The surface covered by the binder is a largely helical patch on a HAD family hydrolase from Sulfolobales. Tyrosines, leucines and a phenylalanine give it a hydrophobic character, while neighbouring loops add serines and basic side chains.

The target sequence is: MKYAVWIDGVILKIDLTDILYNIYKGTPITDIPITTETFEDWKELLNIRDEIYLLSPYDEKTTKEIVNKLELNFPFISNNGKTKPSKAPYEELFRRTNWDPLNVITIGSSPLDLLSARFYDSRIKVVCIERFRDCSRYSPYLISKDMSSLINSLRRLRKI

The starting design is an 89-residue minibinder: MDLEKIMEIAEELVEELIRDEEGEEVREDLREIRRKLRKLYKEGKKEDLKWAVESIIIVAESMDSKRYRRKIDRLEELLEELEEEIERE

A model of the two together, with the target as the first chain:
């Protein structure tokens, strides 16, 4: 499997759902709130041995600073003018990687993550971690309460 | 389950969202969802139809958590019934 992992709401302790939707609908917001605070269990993500690409709602400079501070050694897609729920992050991901959407699991925490993936290709498997919001309303491929549960579920499903 | 009722309300909601939305990119995405919704209904793909309706609900709640509440609540009731029917099949 190939993994596309949003940094906000999965690794970073921040819910950007409302502000990113406002940007998507054309509200002129120039400052997306930034944090480097992480969830205590975020490092469980490193148990995934398959390829990981990070997806970031932040511009390249900010994304690099966060990735460096967290010592993440993964390639990333930054915000280059459009981000979730636009399909643009996945368009860029697949352009760069040539990955097959049927072999992709994407990990997010927000309905915008699910919309973004489904706007691009509904065959992408969306995993939702319930950090801030109830995932059950949107029928993701897999729902987990935290990173440990997510990793255990992926092992049980033989995805990792 | 009466998929026609789901379609009636979902099409009304997505048309309403397209009219109310100020952003052209959002309107384009809503038109694409509307097209997929109609196609999935004609093809009888219940699970995919449920996913398309859920996408409409997400957009509606994101645009205004209160304005579309009545249609959202009704769709959610019908989607619960549809999910039960899918599980029996």
């Amino acid at each position: 499997m190939k993994y596309a992992v949003w940094i906000d709401g999965v690794i970073l302790k921040i819910d950007l759902t409302d502000i990113l939707y406002n940007i998507y609908k054309g509200t002129p917001i120039t400052d997306i709130p930034i944090t480097t605070e992480t969830f205590e269990d975020w490092k469980e993500l490193l148990n995934i041995r398959d390829e990981i690409y990070l997806l970031s709602p932040y511009d390249e400079k900010t994304t690099k600073e966060i990735v460096n501070k967290l010592e993440l050694n993964f390639p990333f897609i930054s915000n280059n003018g459009k981000t979730k729920p636009s399909k643009a992050p996945y368009e860029e991901l697949f352009r760069r990687t040539n990955w097959d959407p049927l072999n992709v699991i994407t990990i997010g925490s927000s309905p915008l993550d699910l919309l973004s993936a489904r706007f691009y290709d509904s065959r992408i498997k969306v995993v939702c971690i319930e950090r801030f919001r109830d995932c059950s309303r949107y029928s993701p491929y897999l729902i987990s309460k935290d990173m440990s549960s997510l990793i255990n579920s992926l092992r049980r499903l033989r995805k990792i | 389950m009466d998929l026609e009722k789901i379609m009636e309300i979902a099409e009304e909601l997505v048309e309403e969202l397209i009219r109310d939305e100020e952003g052209e990119e959002v309107r384009e995405d809503l038109r694409e969802i509307r097209r997929k919704l109609r196609k999935l209904y004609k093809e009888g793909k219940k699970e995919d139809l449920k996913w398309a309706v859920e996408s409409i609900i997400i957009v509606a709640e994101s645009m205004d958590s209160k304005r579309y509440r009545r249609k959202i609540d009704r769709l959610e009731e019908l989607l619960e019934e549809l999910e039960e029917e899918i599980e029996r099949e």

All structures and effects on binding are computed, so they are plausible estimates rather than measurements.

The binder's second helix lies against target Tyr24 and Phe119, its third runs from Ser139 past Leu115 to Tyr21, and its fourth approaches Arg137. Each variant is made from, and compared with, the best design so far, called the incumbent.

The first variant, Met63→Glu in the third helix, is predicted to strengthen binding greatly. Methionine simply rests against target Tyr21. Glutamate preserves that contact, hydrogen-bonds to the tyrosine and forms a salt bridge with target Lys25. The gain probably comes from giving these two polar groups a partner, and the variant becomes the incumbent.

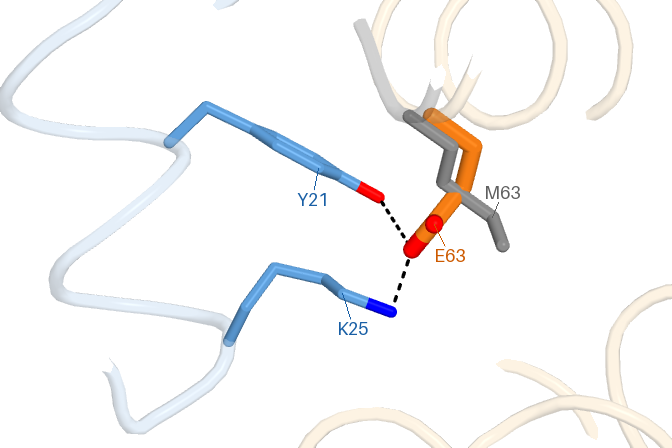
Met63→Glu is shown with the old side chain in gray, the new one in orange, and target Tyr21 and Lys25 in blue. These views use one predicted model apiece and draw its polar contacts as dashes; the text follows the consensus of the predictions, so the two can differ.

Ile58→Trp and Glu61→Trp, made together in the same helix, are predicted to be severely damaging. Ile58 sits among target Pro111, Leu115 and Tyr138, and tryptophan extends to Tyr21 and Leu112 as well. Trp61 lies against target Arg137 but gives up the glutamate's salt bridge to it and hydrogen bond to Tyr138. Crowding and lost polar bonds may both contribute, but this variant cannot separate them.

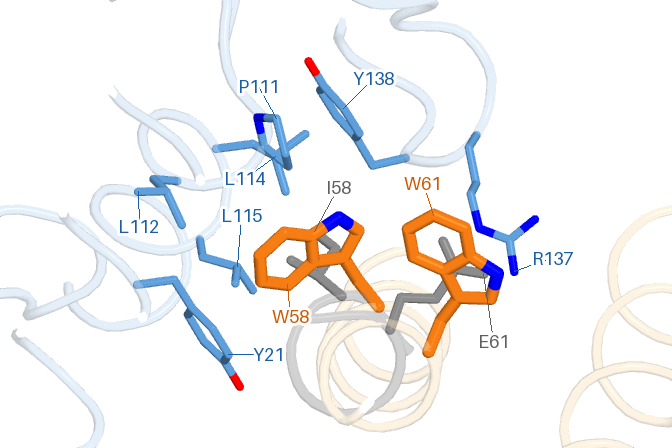
Ile58→Trp and Glu61→Trp appear with target Tyr21, Pro111, Leu115, Arg137 and Tyr138.

On its own, Ile58→Phe is predicted to weaken binding sharply. The ring also reaches target Tyr21 and Leu112, but its neighbours in the binder suffer: Val59 leaves Leu115, Glu61 loses its hydrogen bond to Tyr138, and Glu63 stops packing against Tyr21. An aromatic group here appears to wedge the helix out of position.

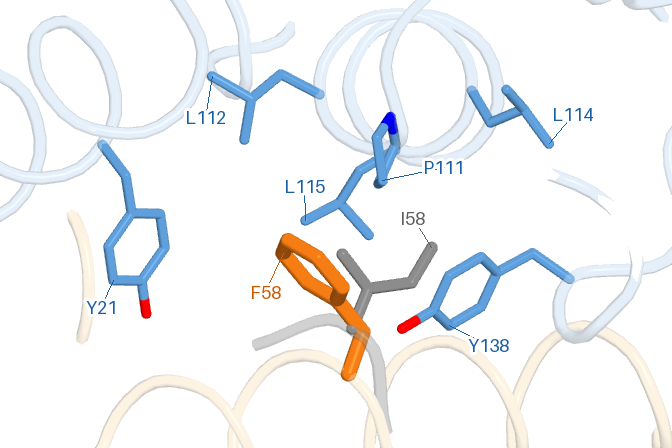
Ile58→Phe is drawn among target Tyr21, Pro111, Leu112, Leu115 and Tyr138.

Glu54→Ser, a turn earlier, is predicted to be tolerated, with no clear change. Serine retains the contact with target Tyr138 and the hydrogen bond to Ser139, but not the salt bridge to Arg118. Binder Ile58 gains a contact with target Leu114, while the second helix loses some packing. The salt bridge seems dispensable in this setting, and the incumbent keeps Glu54.

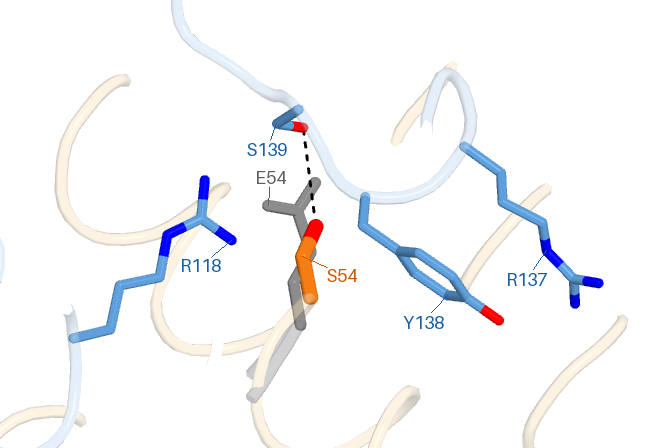
Glu54→Ser is shown beside target Arg118, Tyr138 and Ser139.

In the second helix, Val26→Phe is predicted to be highly damaging. Valine fits against target Tyr24 and Lys25, and phenylalanine adds Tyr21. However, binder Glu25 parts from target Tyr24 and Ser86, and binder Asp29 from Phe119, which suggests that the ring is accommodated at its neighbours' expense.

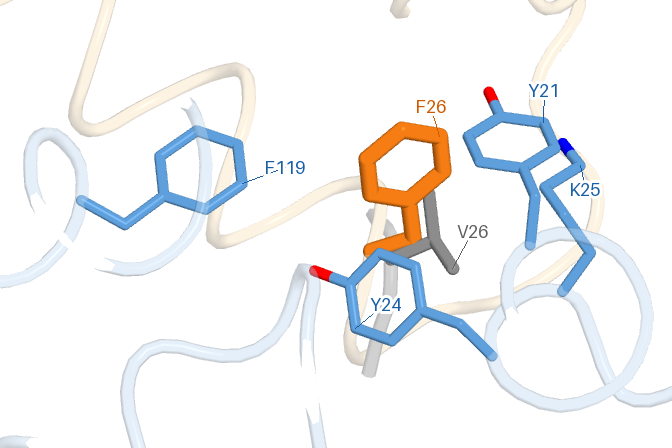
Val26→Phe appears with target Tyr21, Tyr24, Lys25 and Phe119.

Binding is predicted to weaken greatly with Asp29→Ile, one turn along. Aspartate hydrogen-bonds to target Tyr24 and touches Phe119, and an isoleucine side chain could not form that bond. The variant cannot be placed reliably on the target, so its contacts are unknown.

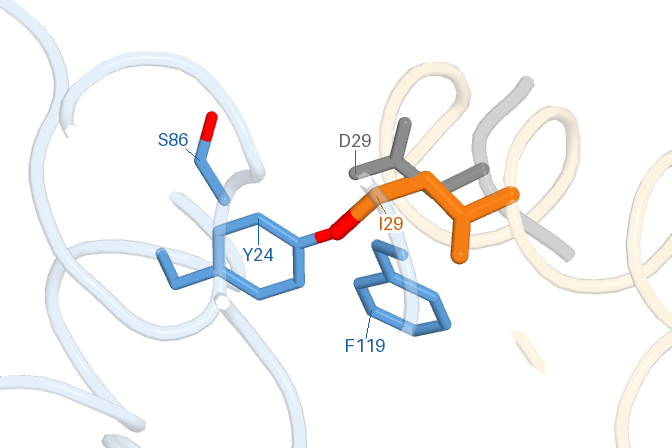
Asp29→Ile is drawn with target Tyr24, Ser86 and Phe119.

The third-helix pair Trp51→Asp and Ser55→Leu is predicted to be strongly damaging. Tryptophan lies against target Arg118 and Ser122, whereas aspartate only grazes Ser122. Leucine replaces a scarcely engaged serine and meets target Arg118 and Phe119, yet binder Lys50 loses its bond to Ser139 and Glu54 its contacts with Arg118 and Tyr138. Either the missing ring or the added bulk could be responsible.

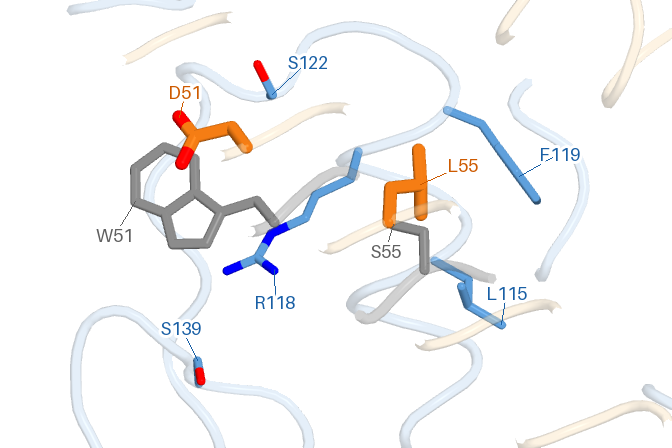
Trp51→Asp and Ser55→Leu are shown with target Leu115, Arg118, Phe119 and Ser122.

Asp29→Ser, in the second helix, is predicted to weaken binding substantially. Serine keeps both the hydrogen bond to target Tyr24 and the contact with Phe119, so the contacts do not explain the result. Taken with the isoleucine variant, it suggests that aspartate's charge or precise geometry matters.

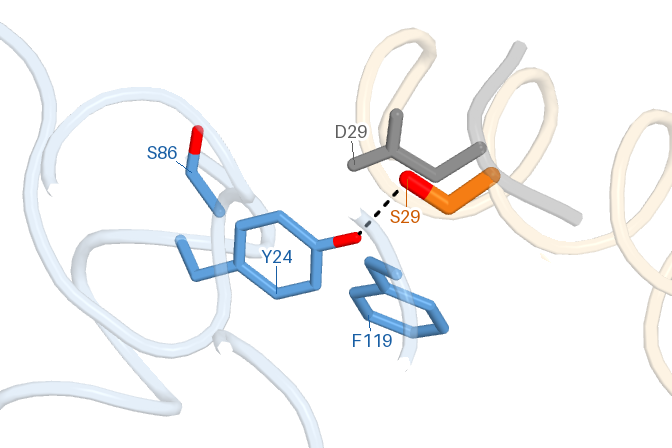
Asp29→Ser appears beside target Tyr24, Ser86 and Phe119.

The charge reversal Glu76→Lys, in the fourth helix, is predicted to be very damaging. A salt bridge with target Arg137 gives way to two positive charges in close proximity. Although new contacts appear elsewhere, binder Lys50 and Glu61 lose their hydrogen bonds to target Ser139 and Tyr138. Repulsion plausibly unsettles the binder along this loop.

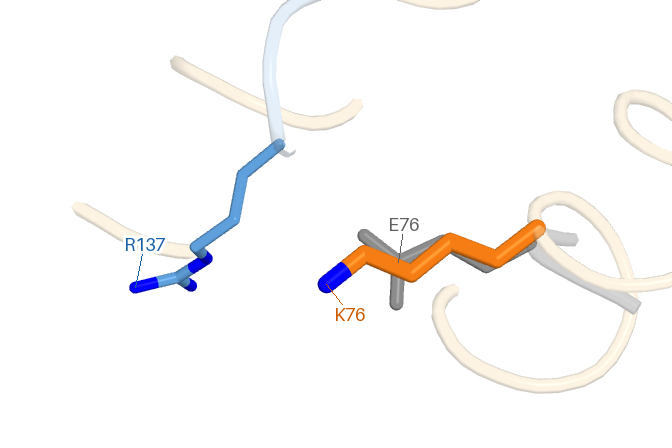
Glu76→Lys is drawn next to target Arg137.

Val26→Glu is predicted to weaken binding drastically. No dependable bound arrangement emerges to compare with valine's packing against target Tyr24 and Lys25. Given the phenylalanine result, this second-helix site seems to suit a small hydrophobic residue, despite the nearby lysine.

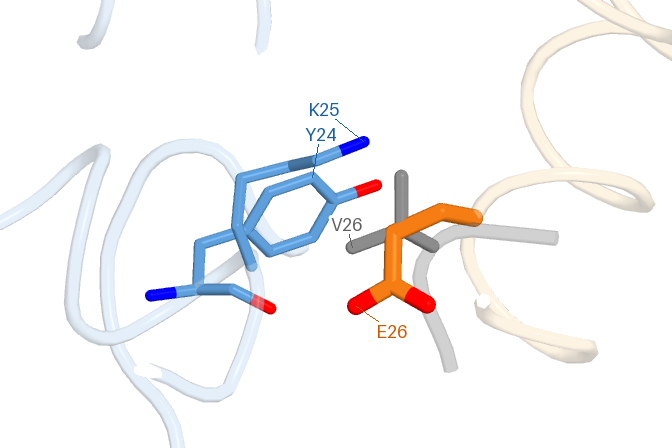
Val26→Glu is shown with target Tyr24 and Lys25.

In the first helix, Glu16→Ala is predicted to be advantageous. Neither residue makes a persistent contact with the target, so the interface offers no explanation, although alanine's high helix propensity might help the binder's own fold. Ala16 joins Glu63 in the incumbent.

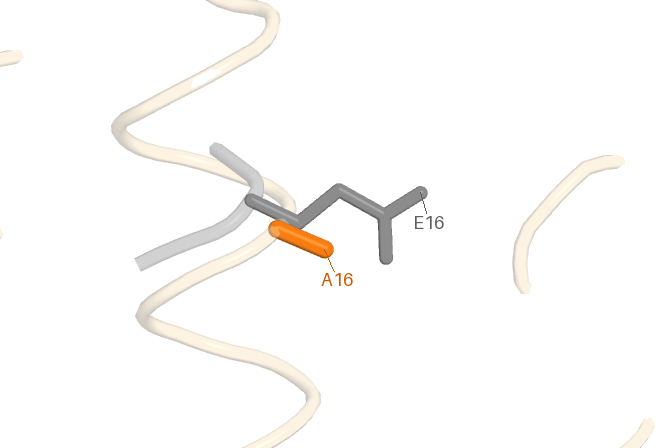
Glu16→Ala appears with no target residue near enough to draw.

Lys50→His, in the third helix, is predicted to be severely damaging. Lysine hydrogen-bonds to target Ser139, which the shorter histidine hardly reaches. Binder Glu54 now packs against that serine but loses its salt bridge to Arg118, and Glu61 loses its bond to Tyr138. Lysine's length and charge may help organise this polar network.

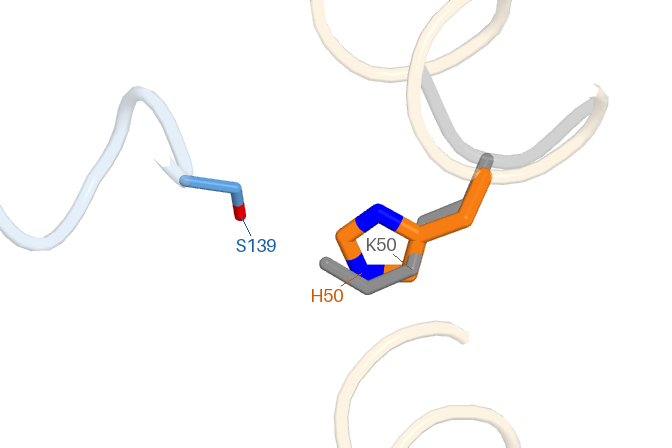
Lys50→His is drawn beside target Ser139.

Combining Ile33→Tyr in the second helix with Glu63→Leu in the third is predicted to weaken binding greatly. In the incumbent, Ile33 rests on target Phe119 and Glu63 hydrogen-bonds to Tyr21. Tyrosine adds bulk and leucine cannot make that bond, but the modelled complex is too uncertain to interpret, and neither mutation can be blamed alone.

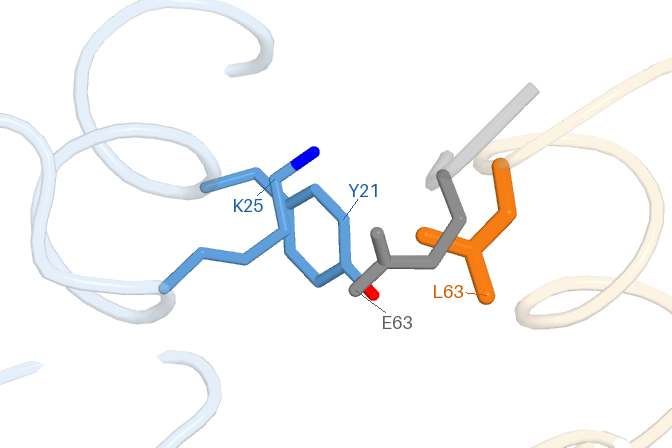
Glu63→Leu is shown with target Tyr21 and Lys25.

Ile58→Met, back in the third helix, is predicted to be highly damaging. Methionine keeps target Leu115 and Tyr138 but exchanges Pro111 for Leu114. Since this flexible chain fares poorly, as the aromatic rings do, the site probably depends on isoleucine's compact, branched shape as well as its hydrophobicity.

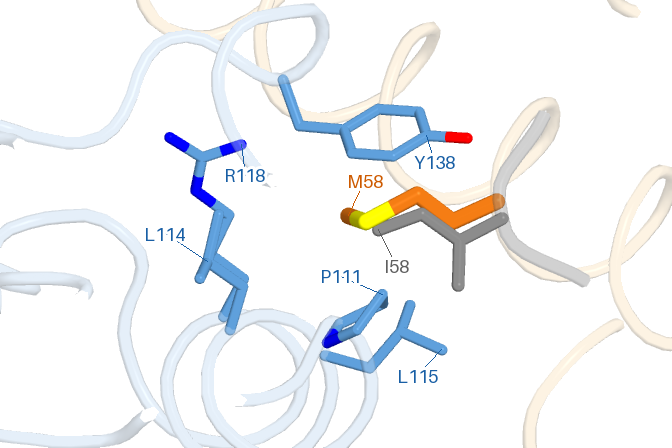
Ile58→Met appears among target Pro111, Leu114, Leu115 and Tyr138.

Ser62→Phe in the third helix and Glu76→Leu in the fourth are together predicted to strengthen binding. Serine touches only target Tyr21, whereas phenylalanine also covers Thr17 and Leu112. Leucine trades the salt bridge with target Arg137 for packing, without the repulsion expected of lysine, and binder Glu61 loses its bond to Tyr138. Burial of the ring is a plausible source of the gain, but neither mutation is tested alone. Both enter the incumbent.

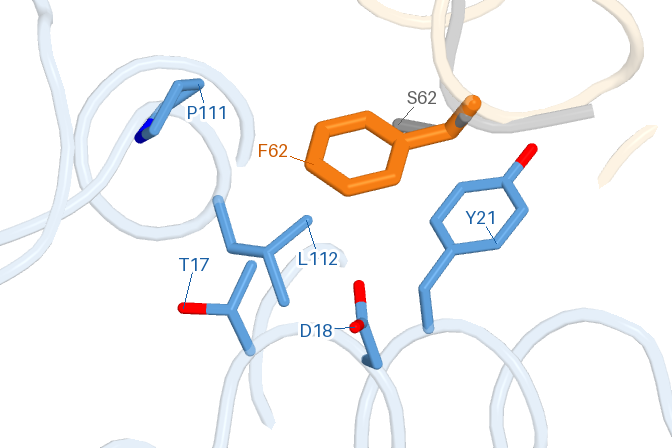
Ser62→Phe is drawn with target Thr17, Asp18, Tyr21, Pro111 and Leu112.

Glu25→Gln, in the second helix, is predicted to leave binding essentially unchanged. Glutamine still lies against target Tyr24 and Lys82 but lacks the hydrogen bond to Ser86, and binder Ile33 loses contact with Phe119. Neither the charge nor that bond appears essential, and the incumbent stands.

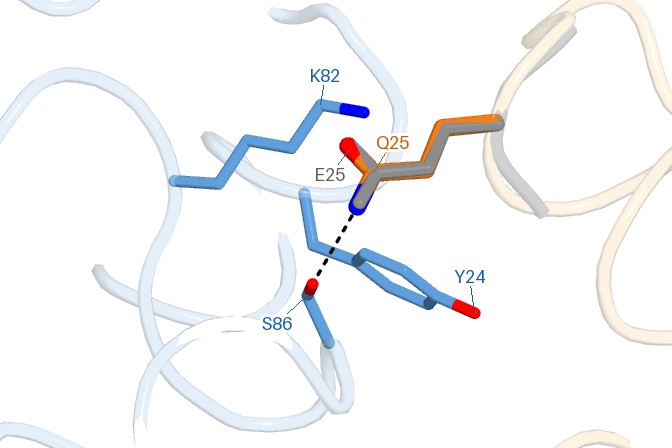
Glu25→Gln is shown beside target Tyr24, Lys82 and Ser86.

The best design overall carries Glu16→Ala, Ser62→Phe, Met63→Glu and Glu76→Leu. Its interface is modelled with confidence, and it is predicted to bind far better than the starting design.

Its sequence is: MDLEKIMEIAEELVEALIRDEEGEEVREDLREIRRKLRKLYKEGKKEDLKWAVESIIIVAEFEDSKRYRRKIDRLLELLEELEEEIERE

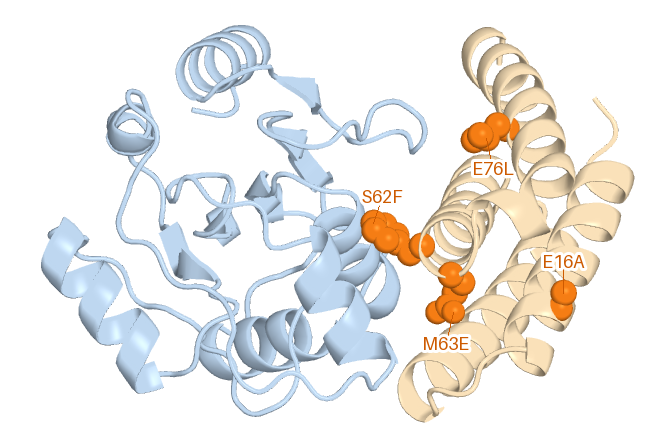
The final complex is shown with the target in pale blue, the binder in pale orange, and side chains that differ from the start as orange spheres.

Against this target, the predictions favor a closely fitted hydrophobic centre with polar partners around it. On the binder's third helix, they favor branched Ile58 against target Pro111, Leu115 and Tyr138, and a carboxylate at 63 for Tyr21 and Lys25. An aromatic ring at 62 is favored in combination with leucine at 76. Lys50 is best retained for target Ser139, as is, on less direct evidence, Trp51 for Arg118. On the second helix, the preference is for small, hydrophobic Val26 and for Asp29 beside target Tyr24. Binder positions 25 and 54 each accept a neutral polar residue, and alanine is favored at 16, away from the interface. The predictions argue against aromatic bulk at 26 or 58, methionine at 58, a negative charge at 26, replacing Asp29, and a positive charge at 76 facing target Arg137.